Side-chain replacements in an antibody Fv against a DUF6429 protein

The target is a bacterial DUF6429 domain-containing protein: MPIDAAVLALLRLTLHDGRRAWKGFDWDIMDRLHRKGWITDPVGKAKSFAFTDEGLERSEQLLQQLFGKGDEPET

The starting Fv, with its heavy chain (HC) and light chain (LC) each numbered sequentially: VH: QVQLVQSGAEVKKPGSSVKVSCKASGGTRKVYFLHWVRQAPGQGLEWMGGIVPVIGLTDYNQRFKGRVTITADESTSTAYMELSSLRSEDTAVYYCARLELYVESGTLRVYWGQGTLVTVSS VL: DIVMTQTPLSLSVTPGQPASISCRSSQSVPENNYLNSLHWYLQKPGQSPQLLIYFISNRASGVPDRFSGSGSGTDFTLKISRVEAEDVGVYYCMQQILLLQTFGQGTKLEIK

In silico complex, binder last:
């Protein structure tokens, strides 16, 4: 799996307010995600960014692939 | 129930390398995080690095300056940590820790190995 | 680089009395973020660490309700409402950002 796709999936774990997520990775990676049309421009003082419509769809699919179907242990 | 079993204690000379293994049993989750954390005698916990095995994404504590390499073999459910250019201050108990995140419930589960004592002495 | 500072580094508590441990991070912990989060671990004598509190305030499985976590931003607190003999050990706060983990120095809790 390409590292950019993996990072997009991990960023989905920080989803809030419908389409916003936390800036938490190297600038080069975030910039590539922006150029691919998956997230809004990460440049600026804000500590979050928004997923585009394509970014939301793609990150949701990747989240399901990586985290969506684990059997949670009984407590 | 996940259990982590680490390789046995080692005695090493300065300048050599050590490779510690961490074998998981009972784990069914495909995506998880695997970390290595060490504890020198009488000291606190120090993170060494981690890996997302399914994609091979790694990150390391910069204090080790590239002396640490973490790998995973999914076919054997075993992770490895190799520490090179050993010094006496690397004498510590080395732990593996497996983190499983369950996003639908917002639950984190963490499993620890029993620890591996590595003694570096001349 | 993230610095996690715990206070106090040592506690001696009479059984049944409350205890409080503070943790301050040099980097803010946002709400509702699984990738930038704050956890507490307990290491009992002779044992591996165990998860006590995750995502600031959630108790791990099997952890008694006398343990609680709270805080926001850079300042976090672990409270034990009534300390019991089984609570002895070293308590660590830890901030995790993706894979990066940064532990506090630890707080040793002993029974008077």
């Amino acid at each position: 799996m390409p590292i950019d796709a993996a990072v997009l999936a991990l960023l989905r774990l920080t989803l809030h307010d419908g389409r916003r997520a936390w800036k938490g990775f190297d600038w080069d990676i975030m910039d590539r995600l922006h150029r691919k049309g998956w997230i809004t421009d990460p440049v600026g003082k804000a500590k979050s960014f928004a997923f585009t419509d394509e970014g939301l769809e793609r990150s949701e699919q990747l989240l399901q692939q990586l985290f969506g179907k684990g059997d949670e242990p009984e407590t | 129930q996940v259990q982590l079993v680490q390789s046995g204690a080692e005695v090493k000379k300065p300048g050599s390398s050590v490779k510690v293994s961490c074998k998981a049993s009972g784990g069914t989750r495909k995506v998880y995080f695997l970390h290595w954390v060490r504890q020198a005698p009488g000291q606190g916990l120090e993170w060494m690095g981690g890996i997302v095995p399914v994609i091979g994404l790694t990150d390391y504590n910069q204090r080790f300056k590239g002396r640490v390499t973490i790998t995973a073999d999914e076919s054997t459910s075993t992770a490895y940590m190799e520490l090179s250019s050993l010094r006496s201050e690397d004498t510590a108990v080395y732990y593996c820790a497996r983190l499983e995140l369950y996003v639908e419930s917002g639950t984190l589960r963490v499993y620890w190995g029993q620890g591996t004592l590595v003694t570096v002495s001349s | 680089d993230i610095v996690m500072t715990q206070t106090p580094l040592s506690l001696s508590v009479t059984p049944g009395q409350p205890a409080s441990i503070s943790c301050r991070s040099s980097q803010s912990v946002p709400e509702n973020n699984y990738l930038n989060s704050l956890h507490w671990y307990l290491q009992k004598p002779g044992q591996s660490p165990q998860l006590l509190i995750y995502f600031i305030s959630n108790r791990a499985s099997g952890v008694p309700d006398r343990f609680s976590g709270s805080g926001s931003g850079t300042d976090f607190t672990l409270k034990i409402s009534r300390v019991e003999a089984e609570d002895v050990g070293v308590y660590y706060c830890m901030q995790q950002i993706l894979l990066l983990q940064t532990f506090g120095q630890g707080t040793k809790l002993e029974i008077k």

All structures and binding outcomes described here are computed, and none is measured.

Candidate 1. HC Ile55→Val shortens a CDR-H2 side chain that rests on target Met1 and Ala6. Against the starting design, predicted binding is equivalent. Valine reaches both residues too, so the extra carbon of isoleucine seems dispensable. The starting Fv remains the working design.

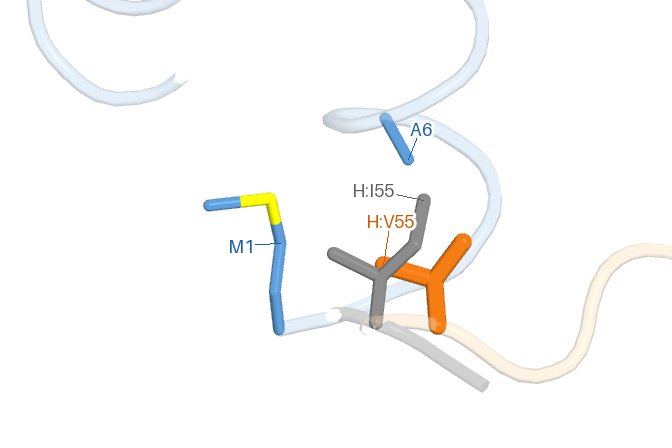
HC Ile55→Val beside target Met1 and Ala6, with the old side chain in gray, the new one in orange and target residues in blue. Only one of the repeated predictions is pictured each time, with dashes for its possible hydrogen bonds; the description keeps to bonds found in a majority of the models.

Candidate 2. HC Glu104→Ile replaces a CDR-H3 residue that only grazes target Gly68. The predicted binding outlook is strongly positive, and the replacement enters the working design. Isoleucine lies against target Lys69 and Glu72, and the backbones of HC Ile104 and Val103 both hydrogen-bond to that glutamate. HC Arg29 gains a bond to the target backbone, while HC Arg109 loses one. Removing a negative charge near acidic target residues probably lets the loop settle closer.

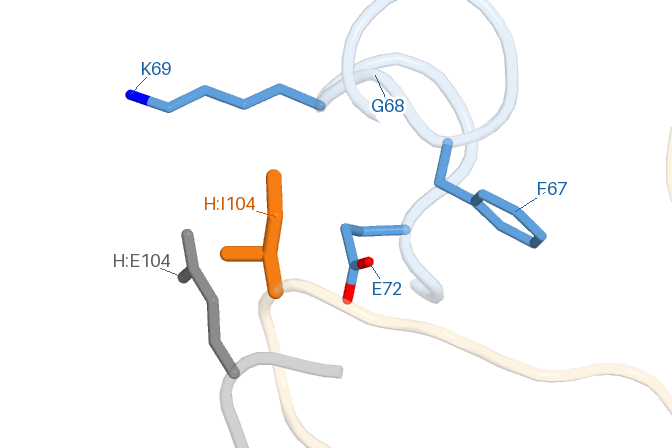
HC Glu104→Ile with target Phe67, Gly68, Lys69 and Glu72.

Candidate 3. HC Arg29→Lys in CDR-H1 comes with LC Glu31→Asp in CDR-L1. The arginine hydrogen-bonds to the backbone of target Asp71, and the glutamate has no lasting target contact. Carrying both replacements, the Fv is predicted to bind better than the working design, and both are kept. Lysine forms a salt bridge with target Asp71, while LC Asp31 finds no stable partner in this model. The charge pair is a plausible cause, though the two effects are not separated.

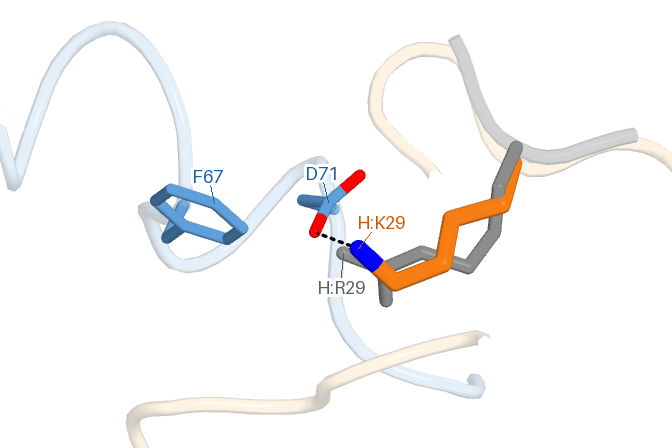
HC Arg29→Lys with target Phe67 and Asp71.

Candidate 4. LC Asn36→Leu changes a CDR-L1 residue that brushes target Leu13, Thr14 and Trp22. In the predictions, this variant looks like a far better binder than the working design, and takes its place. Leucine settles against target Thr14 and Trp22, and several contacts elsewhere rearrange. Burying an amide without hydrogen-bond partners is costly, so the gain may owe as much to losing asparagine as to adding leucine.

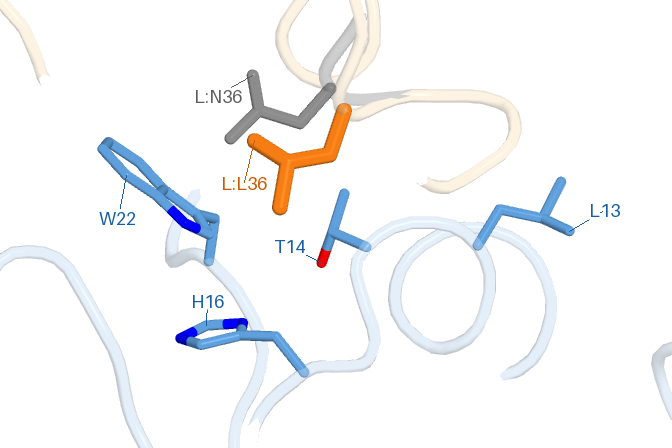
LC Asn36→Leu with target Leu13, Thr14, His16 and Trp22.

Candidate 5. HC Tyr102→Phe removes the hydroxyl from a CDR-H3 ring lying along target Asp71, Glu72 and Pro73. Once it is introduced, modelled binding is neither tighter nor weaker, so tyrosine stays. Phenylalanine loses target Asp71 but still covers Glu72 and Pro73, suggesting that the ring matters more than its hydroxyl.

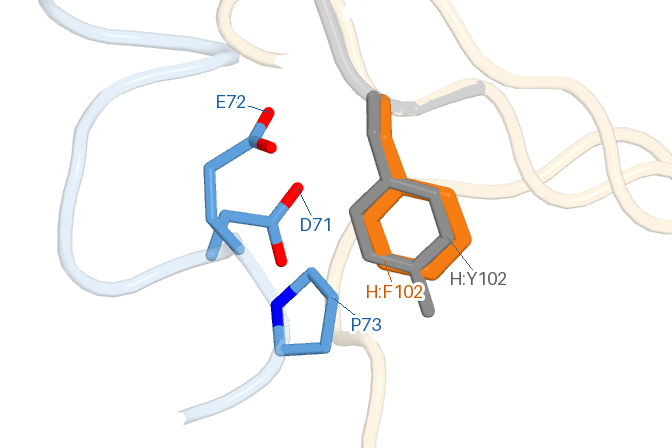
HC Tyr102→Phe with target Asp71, Glu72 and Pro73.

Candidate 6. LC Leu99→Met alters a CDR-L3 contact with target Phe25. Compared with the working design, computed binding is equivalent, and leucine is retained. Methionine meets the same ring, which apparently accepts either nonpolar side chain of this size.

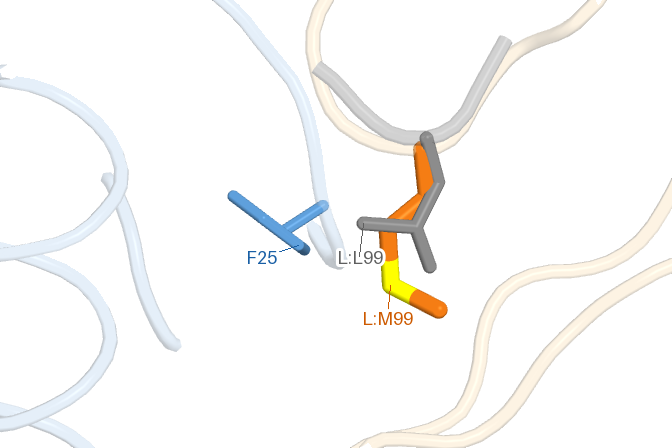
LC Leu99→Met with target Phe25.

Candidate 7. HC Val103→Leu enlarges a CDR-H3 residue that touches target Phe67 and hydrogen-bonds through its backbone to target Glu72. The predicted binding outlook is neutral, and valine stays. Leucine adds contact with target Leu63, but the backbone bond disappears and HC Ile104 leaves target Gly68. The gain and losses may cancel.

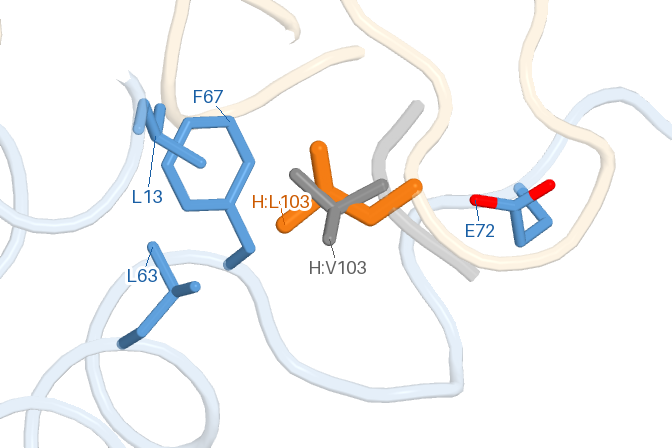
HC Val103→Leu with target Leu13, Leu63, Phe67 and Glu72.

Candidate 8. HC Tyr102→Phe is paired with LC Leu36→Ser. The tyrosine spans target Asp71 to Pro73, and the leucine meets target Thr14 and Trp22. Carrying this pair, the Fv is expected to bind like the working design, which remains unchanged. Phenylalanine again gives up target Asp71, serine keeps only target Thr14, and LC Leu35 picks up target Leu10. Since the phenylalanine is neutral alone, serine seems tolerated too, which argues that LC position 36 does not require a large hydrophobic group.

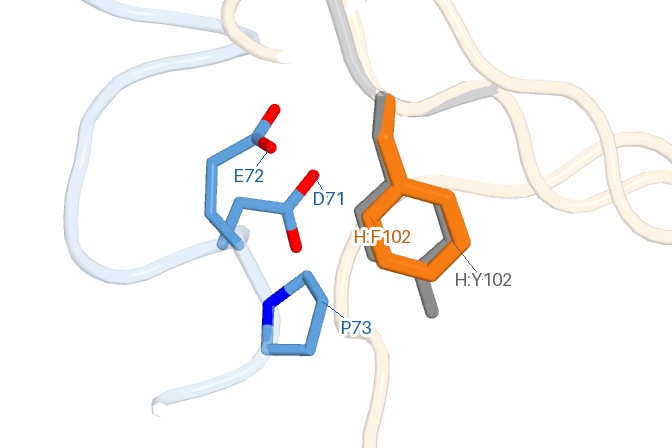
HC Tyr102→Phe, one replacement of the pair, with target Asp71, Glu72 and Pro73.

Candidate 9. LC Leu98→Phe puts a ring in CDR-L3 where leucine sits among target Leu11, Thr14 and Phe25. As modelled, the variant looks like a worse binder than the working design and is set aside. Phenylalanine trades target Leu11 for Leu10. LC Asn33 loses its packing against target Leu13 and Thr14, although LC Asn32 gains hydrogen bonds to the target backbone. The ring may be too bulky to fit without disturbing CDR-L1.

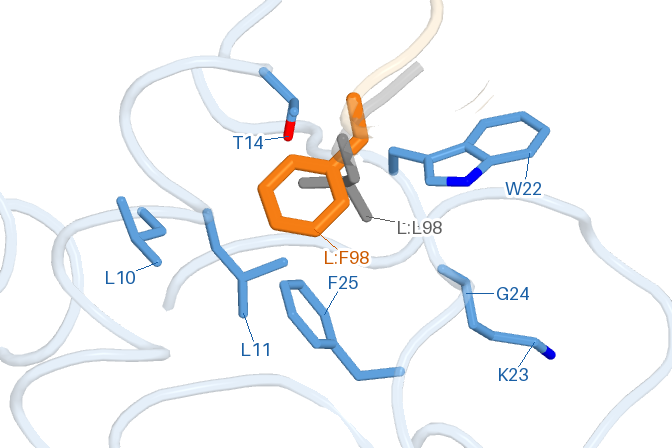
LC Leu98→Phe with target Leu10, Leu11, Thr14 and the stretch from Trp22 to Phe25.

Candidate 10. HC Tyr102→Asn and LC Leu36→Tyr replace, respectively, the ring along target Asp71 to Pro73 and the leucine against target Thr14 and Trp22. Once both are introduced, the Fv is predicted to become a much weaker binder, and neither is kept. Asparagine offers only a hydrogen bond to the backbone of target Glu72, and HC Val103 loses its bond to that residue. The new LC tyrosine additionally reaches target His16. Lost ring packing in CDR-H3, crowding in CDR-L1 or both could be responsible.

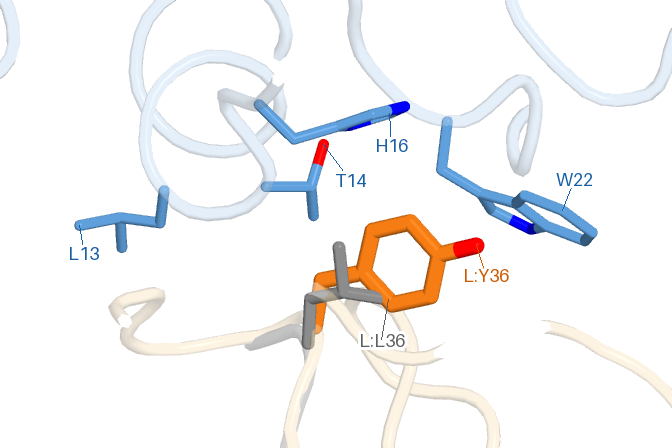
LC Leu36→Tyr with target Leu13, Thr14, His16 and Trp22.

Candidate 11. HC Leu57→Met changes a CDR-H2 residue in contact with target Val7 and Phe25. Relative to the working design, expected binding is equivalent, so leucine remains. Methionine leaves target Val7, keeps Phe25 and extends to Ile3, Asp26 and Ile29, while LC Gln27 and Tyr34 lose hydrogen bonds to the target. A wider reach evidently need not improve the interface as a whole.

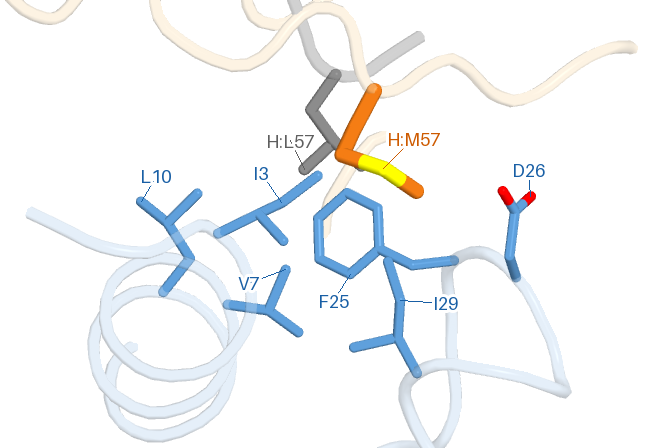
HC Leu57→Met with target Ile3, Val7, Leu10, Phe25, Asp26 and Ile29.

Candidate 12. LC Leu35→Ile moves the branch point of a CDR-L1 residue that rests on target Leu13 and shares a backbone-to-backbone hydrogen bond with it. The predicted binding outlook is strongly negative, and leucine stays. Isoleucine still touches target Leu13, but LC positions 34 and 35 both lose their backbone bonds to it. Branching at the beta carbon restricts the main chain, and probably disfavors the loop shape those bonds require.

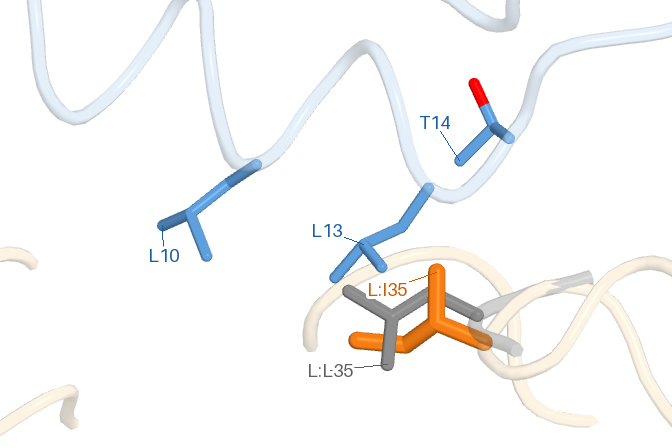
LC Leu35→Ile with target Leu10, Leu13 and Thr14.

Candidate 13. HC Lys29→Phe replaces the CDR-H1 residue that forms a salt bridge with target Asp71. Carrying phenylalanine, the Fv is computed to bind worse than the working design, which keeps lysine. The ring still touches the aspartate but cannot pair with its charge, and some CDR-H3 packing is lost too. This supports the inference that the salt bridge is useful.

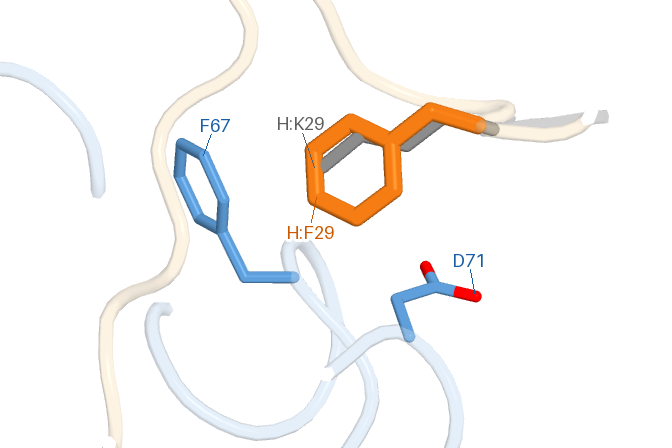
HC Lys29→Phe with target Phe67 and Asp71.

Candidate 14. HC Val103→Phe brings an aromatic ring to the CDR-H3 position that contacts target Phe67 and bonds to target Glu72. The variant looks, in prediction, like a worse binder than the working design and is dropped. Phenylalanine adds target Leu63 and loses the backbone bond, just as leucine does without penalty. The contacts therefore do not explain the difference, though the larger, rigid ring may be harder to accommodate.

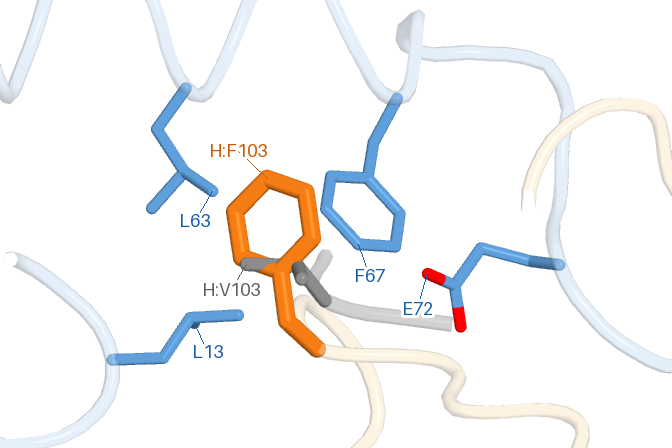
HC Val103→Phe with target Leu13, Leu63, Phe67 and Glu72.

Candidate 15. LC Pro30→Thr replaces a CDR-L1 proline lying against target His16. With threonine introduced, the Fv is expected to be neither a tighter nor a weaker binder, and proline is retained. Threonine only skims target His16 and Asp17, and LC Tyr34 loses its backbone bond to target Leu13. LC Leu36 now reaches the histidine, which may compensate.

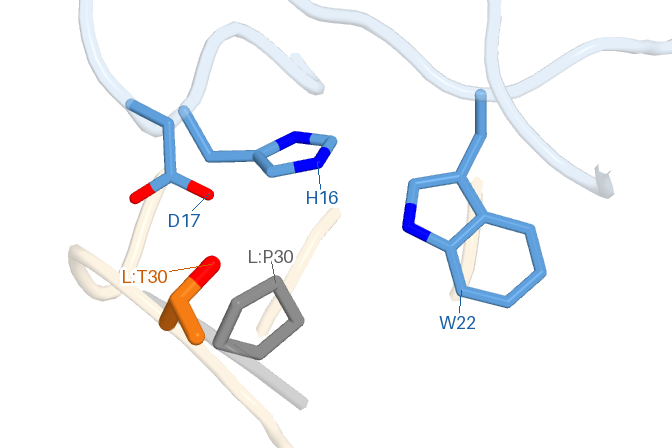
LC Pro30→Thr with target His16, Asp17 and Trp22.

Candidate 16. HC Val103→Ile adds one carbon to the CDR-H3 residue beside target Phe67 and Glu72. Against the working design, predicted binding is equivalent, so valine stays. Isoleucine preserves both the packing and the backbone bond and reaches target Leu63, but HC Ile104 again loses target Gly68. Extra size here seems to gain one contact at a neighbor's expense.

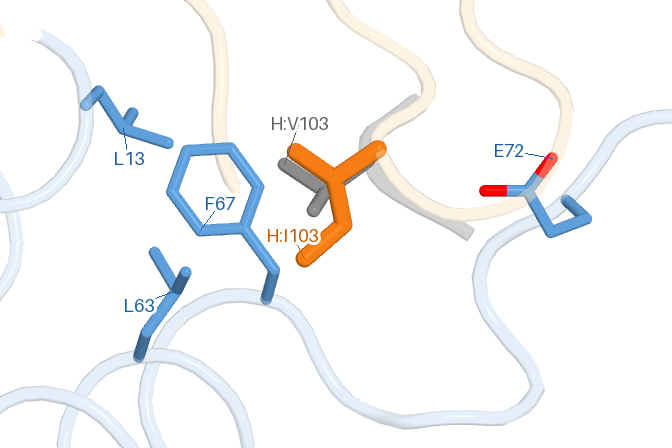
HC Val103→Ile with target Leu13, Leu63, Phe67 and Glu72.

The best design overall is candidate 4, which carries HC Arg29→Lys, HC Glu104→Ile, LC Glu31→Asp and LC Asn36→Leu. It is predicted to bind far better than the starting Fv, and its interface is modelled with confidence.

Its sequence is: VH: QVQLVQSGAEVKKPGSSVKVSCKASGGTKKVYFLHWVRQAPGQGLEWMGGIVPVIGLTDYNQRFKGRVTITADESTSTAYMELSSLRSEDTAVYYCARLELYVISGTLRVYWGQGTLVTVSS VL: DIVMTQTPLSLSVTPGQPASISCRSSQSVPDNNYLLSLHWYLQKPGQSPQLLIYFISNRASGVPDRFSGSGSGTDFTLKISRVEAEDVGVYYCMQQILLLQTFGQGTKLEIK

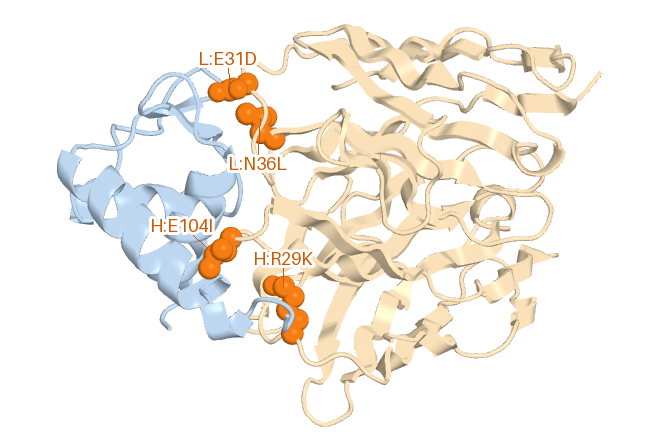
The final complex, with the target in pale blue, the Fv in pale orange and the side chains that differ from the start as orange spheres.

Along the target stretch from Phe67 to Pro73, the predictions favor a heavy chain that combines close packing with compatible charge. That means isoleucine rather than glutamate at HC 104, and lysine at HC 29 to pair with target Asp71. Either tyrosine or phenylalanine serves at HC 102, while HC 103 suits valine, isoleucine or leucine. At the target's nonpolar patch around Ala6, Val7 and Phe25, conservative hydrophobic exchanges at HC 55, HC 57 and LC 99 make little predicted difference.

Around target Leu13, Thr14 and Trp22, the predictions favor leucine at LC 35, with its backbone bond intact, and leucine at LC 98. LC 36 does better with leucine than with asparagine, although serine appears acceptable. The predictions disfavor beta-branched isoleucine at LC 35, phenylalanine at HC 29, HC 103 or LC 98, and the combination of HC Asn102 with LC Tyr36. Overall, they favor side chains that fit the available space and preserve the loops' hydrogen bonds over those that simply touch more of the target.